# Mutating a nanobody against a VOC domain-containing protein

The target was a VOC domain-containing protein from Actinomycetota. All structures and rankings here came from computation, so any statement about binding is a prediction, not a measurement.

Target sequence: MTVQHVLAVVPVSDLENAREWYSRLFDRDPDNNPMPTLVEWQVLAGAWVQVFVDPERAGYAQVNLAVDDLDAAVADVAGRGVEVGETADANKGVRLAPIADPDGNVITLIGGFRPVYDEGR

Starting nanobody: QVQLVESGGGLVQPGGSLRLSCAASGFDFKFYVMNWYRQVPGQGLEWVTSIALAGRTRYADSVKGRFTVSRDNPKSTVSLQMNSLKPEDTGVYYCMAGLAGYYSIKHWGQGTQVTVSS

Numbering runs sequentially along each chain, and mutations always refer to the binder.

The starting design lay across the target's strands and neighbouring loops. In CDR1, Asp28 hydrogen-bonded to the backbone of target Glu86 despite their like charges, Lys30 formed a salt bridge with target Glu83, and Phe31 rested on target Glu83, Val84, Gly85, Pro98 and Ile99. In CDR2, Leu53 met target Val106, while Arg56 reached target Ala58 and Tyr60. CDR3 used Leu99, Ala100, Tyr102 and Ile105 to cover a nonpolar patch around target Leu96, Pro98 and Val106.

Design 1. Phe31 to Tyr, Gly101 to Leu and Tyr103 to Phe ranked lower than the start. No reliable pose emerged. Gly101 had grazed target Gln62, Asn64 and Thr108, polar neighbours that may suit leucine poorly, though the hydroxyl added to Phe31 could also have interfered.

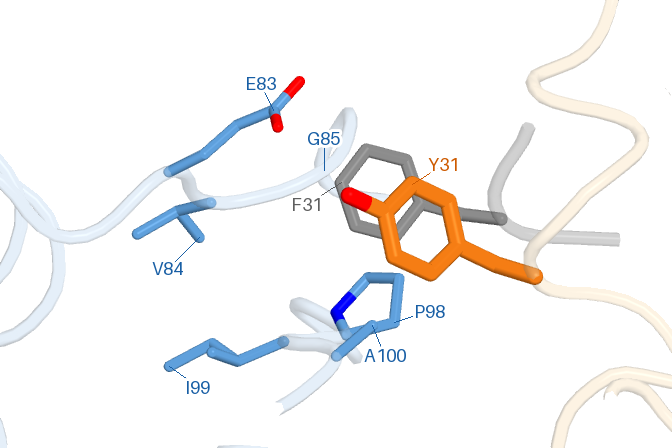
Phe31 to Tyr near target Val84, Gly85 and Pro98, with the old side chain gray, the new one orange and target residues blue. Throughout, dashed lines are the polar contacts of just the one model drawn; the description keeps to bonds found in a majority of the models.

Design 2. Phe31 to Met, Leu99 to Ser and Tyr102 to Phe ranked far lower than the start. The binder's placement became uncertain. Phe31 and Leu99 had both covered target Pro98, and a flexible chain and a small polar group probably covered it less well.

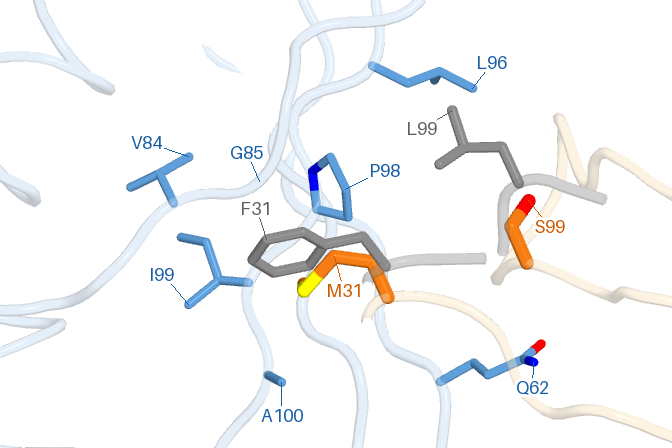
Phe31 to Met and Leu99 to Ser near target Val84, Leu96 and Pro98.

Design 3. With Lys30 to Trp, Ala100 to Ser and Ser104 to Glu, the ranking was far lower than the start's. The new contacts were unresolved, but tryptophan could not keep the salt bridge to target Glu83, and serine put a polar group where alanine had touched target Val106.

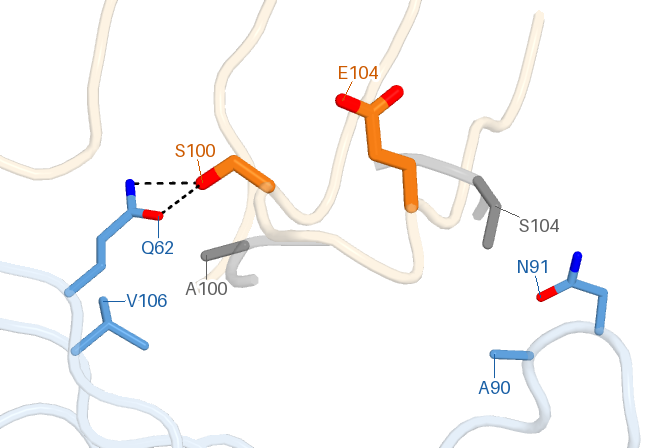
Ala100 to Ser and Ser104 to Glu near target Ala90, Asn91 and Val106.

Design 4. Gly101 to Glu, Tyr102 to Arg and Ile105 to Glu ranked far lower, leaving the start as the best design so far. No clear pose was found. Tyr102 and Ile105 had both leaned on target Leu96, where burying charges would presumably be costly.

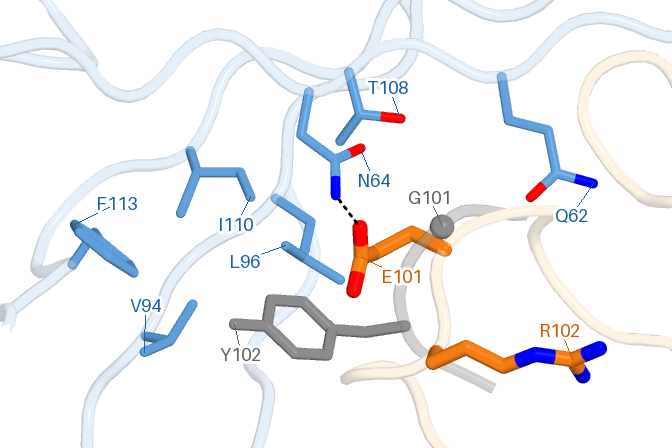
Gly101 to Glu and Tyr102 to Arg near target Asn64, Val94 and Leu96.

Design 5. Ala52 to Asn, Ala100 to Asn and Tyr103 to Lys ranked higher, and all were carried forward. Ala52 and Tyr103 had lacked steady partners, whereas Asn52 hydrogen-bonded to the backbones of target Gly59 and Asp103, and Lys103 touched target Ala90. Position 100 left target Val106 for target Gln62 and bonded through its backbone to target Thr108. Binder Leu53, Ala54 and Arg56 also gained contacts, suggesting a better-seated CDR2, although no single mutation could be credited.

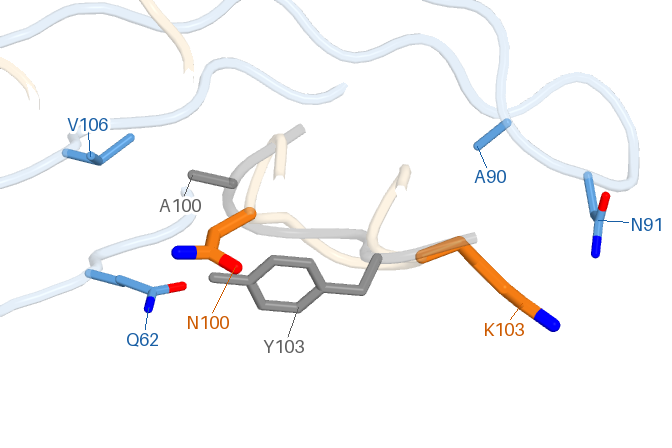
Ala100 to Asn and Tyr103 to Lys near target Gln62, Ala90 and Val106.

Design 6. Arg56 to Leu, Thr57 to Ile and Arg58 to Phe ranked far lower than design 5, now the best design so far. The binder could not be placed reliably. All three old residues had contacted target Tyr60, and Arg56 had also made a salt bridge with target Asp103, which no nonpolar replacement could supply.

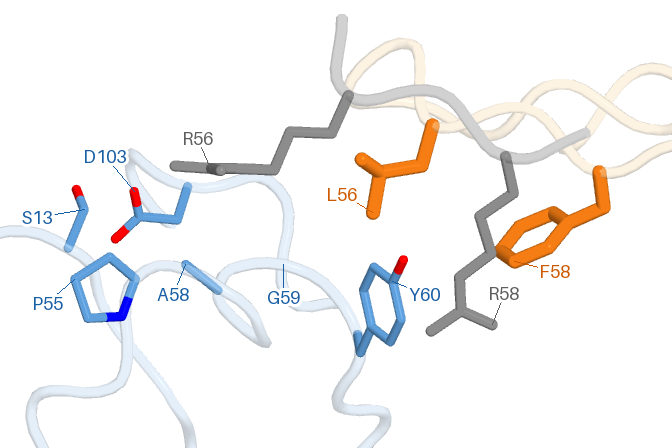
Arg56 to Leu and Arg58 to Phe near target Ala58, Tyr60 and Asp103.

Design 7. Combining Asp28 to Asn, Arg56 to Leu and Lys103 to Phe gave a far lower rank than design 5. The pose was uncertain. Removing the like charge beside target Glu86 may have counted for less than losing Arg56's hydrogen bonds to the backbones of target Ala58 and Asp103.

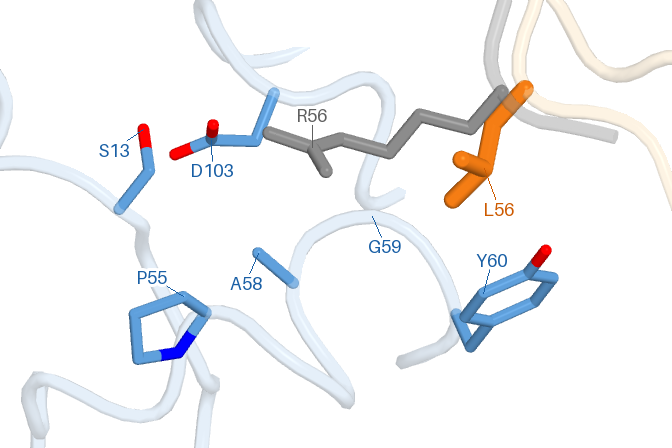
Arg56 to Leu near target Ala58, Gly59 and Asp103.

Design 8. Asp28 to Thr, Lys30 to Gly and Gly101 to Ala ranked far lower than design 5. No dependable structure resulted. Glycine removed the charge paired with target Glu83, and alanine may have crowded the spot where Gly101 had skimmed the target's strands.

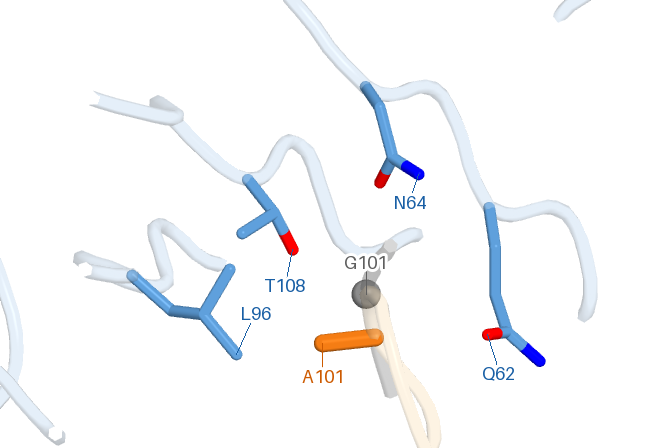
Gly101 to Ala near target Gln62, Asn64, Leu96 and Thr108.

Design 9. Asp28 to Arg, Phe31 to Tyr and Tyr102 to Ser came out far lower than design 5. Placement was again doubtful. Tyr102 had by then settled against target Val94, Ile110, Phe113 and Tyr117, a hydrophobic cluster that serine was probably too small to reach.

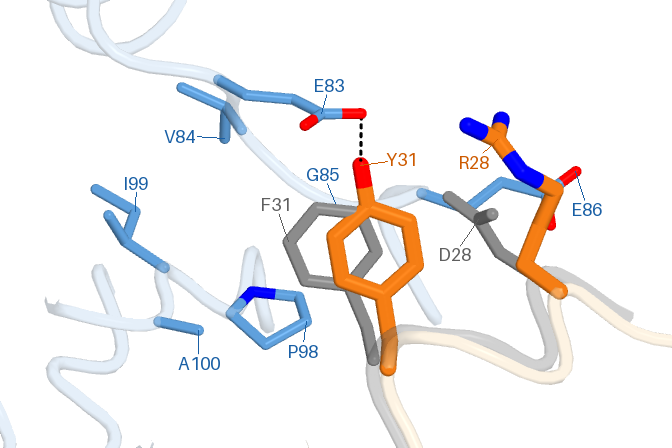
Phe31 to Tyr and Asp28 to Arg near target Glu83, Glu86 and Pro98.

Design 10. Lys30 to Asn, Tyr102 to Asp and Ile105 to Pro ranked far lower than design 5. Without a trustworthy pose, plausible causes included the lost salt bridge to target Glu83, a charge facing the hydrophobic cluster, and a backbone constraint where Ile105 had met target Leu96.

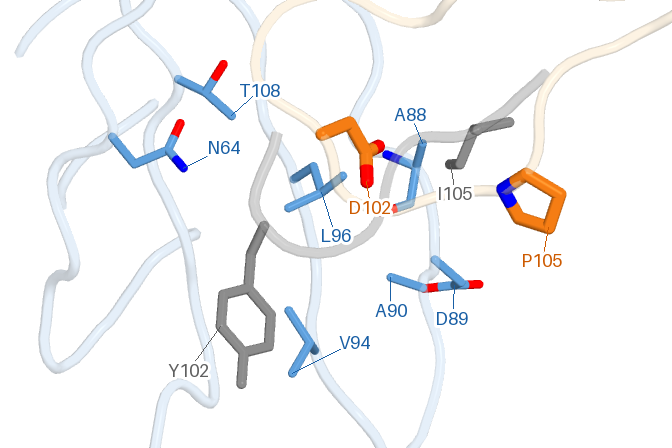
Tyr102 to Asp and Ile105 to Pro, laid onto the earlier design's pose, near target Ala90, Val94 and Leu96.

Design 11. Leu53 to Pro, Arg56 to Tyr and Gly101 to Ile ranked about level with design 5 and were not kept. Pro53 retained target Ala100 and exchanged target Val106 for Gly104. Tyr56 lost the salt bridge but hydrogen-bonded to target Asp103 and, through its backbone, to target Tyr60. Ile101 only brushed target Asn64. Hydrogen bonding at position 56 may therefore have mattered more than charge.

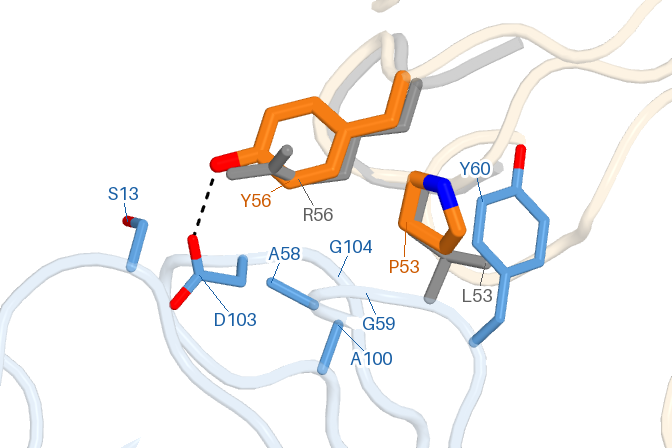
Arg56 to Tyr and Leu53 to Pro near target Tyr60, Ala100 and Asp103.

Design 12. With Asn52 to Gly, Thr57 to Asn and Arg58 to Gly, the binder ranked far lower than design 5. It had no well-defined pose. The glycines removed side chains that had held target Gly59, Tyr60 and Asp103, and may also have loosened CDR2.

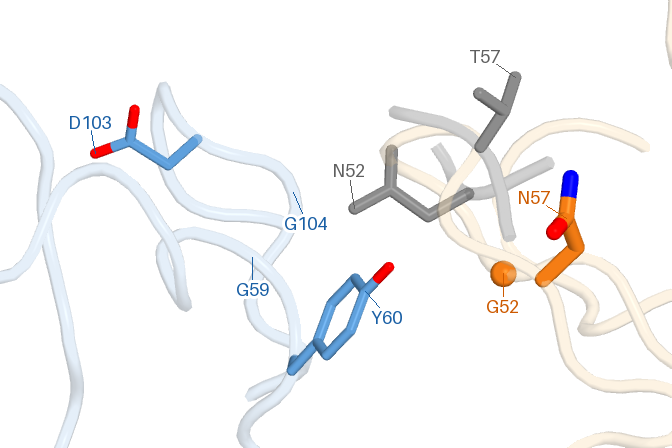
Asn52 to Gly and Thr57 to Asn near target Gly59, Tyr60 and Asp103.

Design 13. Asn52 to Gly, Ala54 to Gly and Tyr102 to Thr ranked far lower than design 5. Gly52 had no lasting contact, Gly54 only grazed target Asp103 and Gly104, and the unchanged Arg56 lost its salt bridge and hydrogen bond to target Asp103. Of the hydrophobic cluster, Thr102 kept only target Phe113. New packing by binder Phe31 and Lys103 apparently did not compensate.

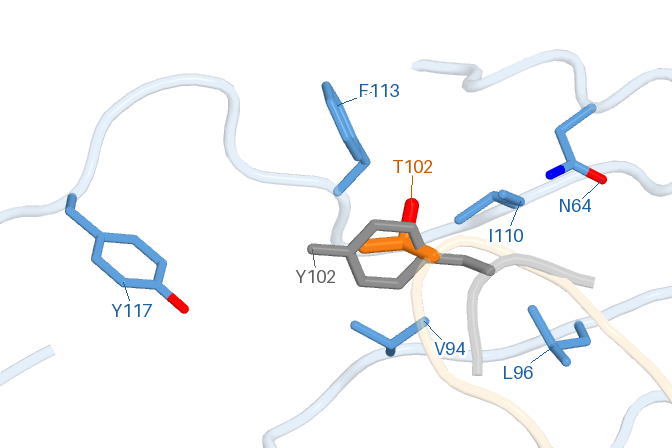
Tyr102 to Thr near target Val94, Ile110, Phe113 and Tyr117.

Design 14. Ala54 to Tyr, Arg58 to Ala and Tyr102 to Arg ranked far lower than design 5. The new geometry was unclear, but alanine probably gave up Arg58's packing on target Tyr60, while arginine brought charge to a position that had faced hydrophobic residues.

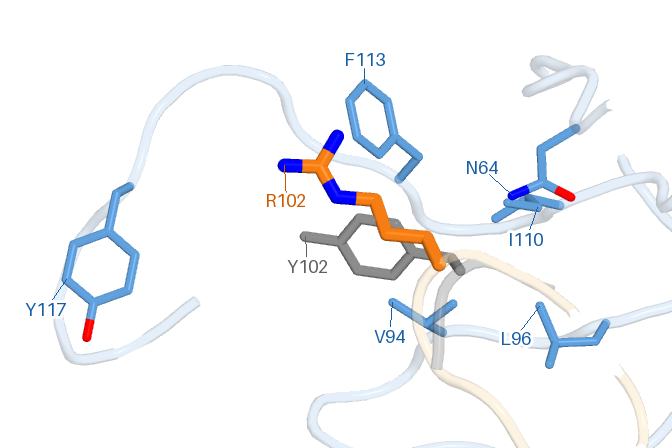
Tyr102 to Arg near target Val94, Ile110, Phe113 and Tyr117.

Design 15. Arg56 to Lys, Thr57 to Pro and Ile105 to Val ranked far higher, making this the best design so far. Lys56 gave up target Asp103 and hydrogen-bonded to the backbones of target Pro55, Glu56 and Ala58. Lysine's ammonium group suits such a loop because it can donate to several carbonyls. The backbone bond to target Tyr60 passed from position 57 to 56, and Pro57, hardly touching the target, may have stiffened CDR2. Val105 stayed on target Leu96, while binder Asn52 and Asn100 gained bonds to target Tyr60 and Thr108, respectively. The mutations' separate contributions remained unknown.

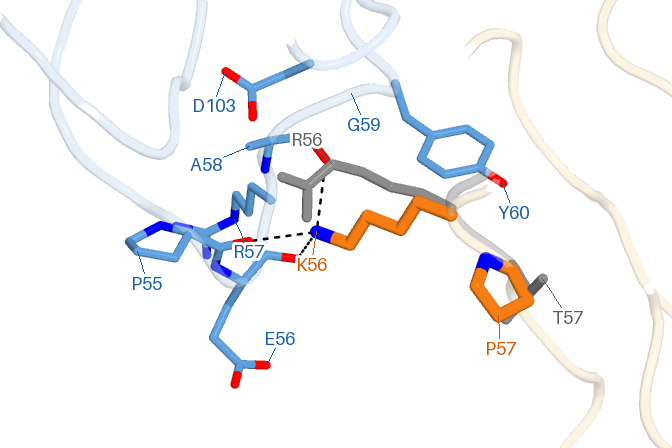
Arg56 to Lys and Thr57 to Pro near target Pro55, Glu56, Ala58 and Tyr60.

Design 16. Ala54 to Val, Leu99 to Met and Ser104 to Asn ranked higher than design 15 and were kept. Val54 added target Gly104 to its contact with target Asp103. Met99 spanned target Leu96 and Pro98, where leucine had reached only the latter. Asn104 rested on target Ala90, which serine had merely skimmed. Together they seemed to fill small gaps.

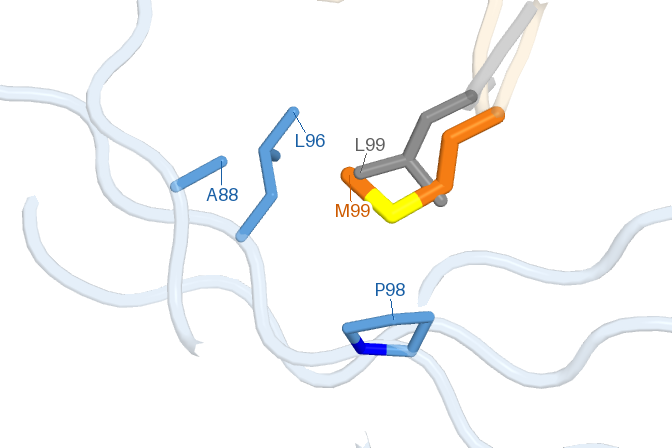
Leu99 to Met near target Ala88, Leu96 and Pro98.

Design 17. Asn52 to Gly, Val54 to Thr and Met99 to Leu ranked lower than design 16 and were dropped. Gly52 kept its backbone bond to target Tyr60 but lost the bonds to target Gly59 and Asp103. Thr54 made only glancing contacts, and Leu99 missed target Leu96. These losses seemingly outweighed gains elsewhere, including a bond from binder Asn104 to the backbone of target Asp89.

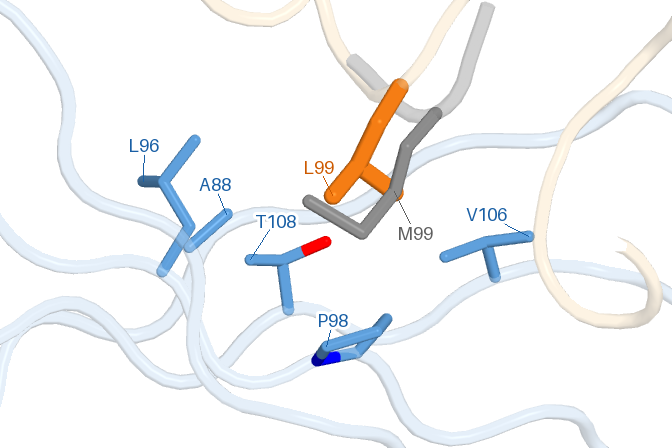
Met99 to Leu near target Leu96, Pro98 and Val106.

Design 16 was the best overall, combining the mutations of designs 5, 15 and 16. It ranked far higher than the start, and its interface was predicted with confidence.

Final nanobody: QVQLVESGGGLVQPGGSLRLSCAASGFDFKFYVMNWYRQVPGQGLEWVTSINLVGKPRYADSVKGRFTVSRDNPKSTVSLQMNSLKPEDTGVYYCMAGMNGYKNVKHWGQGTQVTVSS

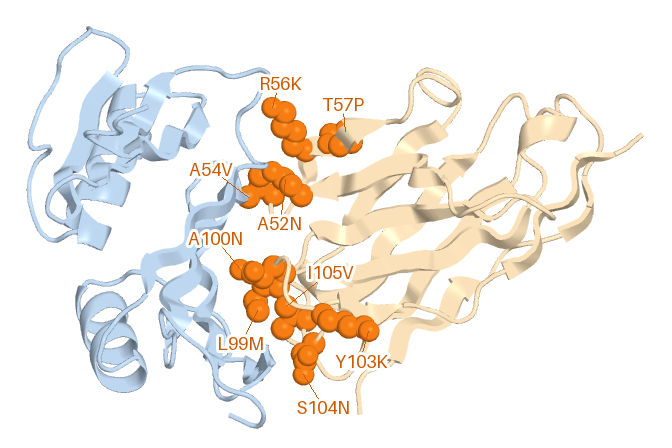
The final complex, with the target pale blue, the binder pale orange and side chains that differ from the start as orange spheres.

Against this target, the predictions favored hydrogen bonds to loop backbones combined with nonpolar cover for the strands. In CDR2, that meant Asn52 and Lys56 as donors, Pro57 alongside, Arg58 on target Tyr60, and nonpolar Leu53 and Val54. In CDR3, it meant Met99, aromatic Tyr102 and Val105 around target Leu96, with Asn100 bonding to target Asn64 and Thr108, and Asn104 on target Ala90. CDR1 kept Asp28 at target Glu86, a positive Lys30 at target Glu83, and Phe31 over target Pro98.

The predictions disfavored designs with glycine at binder position 52, leucine at 56, small or charged residues at 102, or replacements for those CDR1 contacts. Because mutations always came in groups, each preference remains an inference.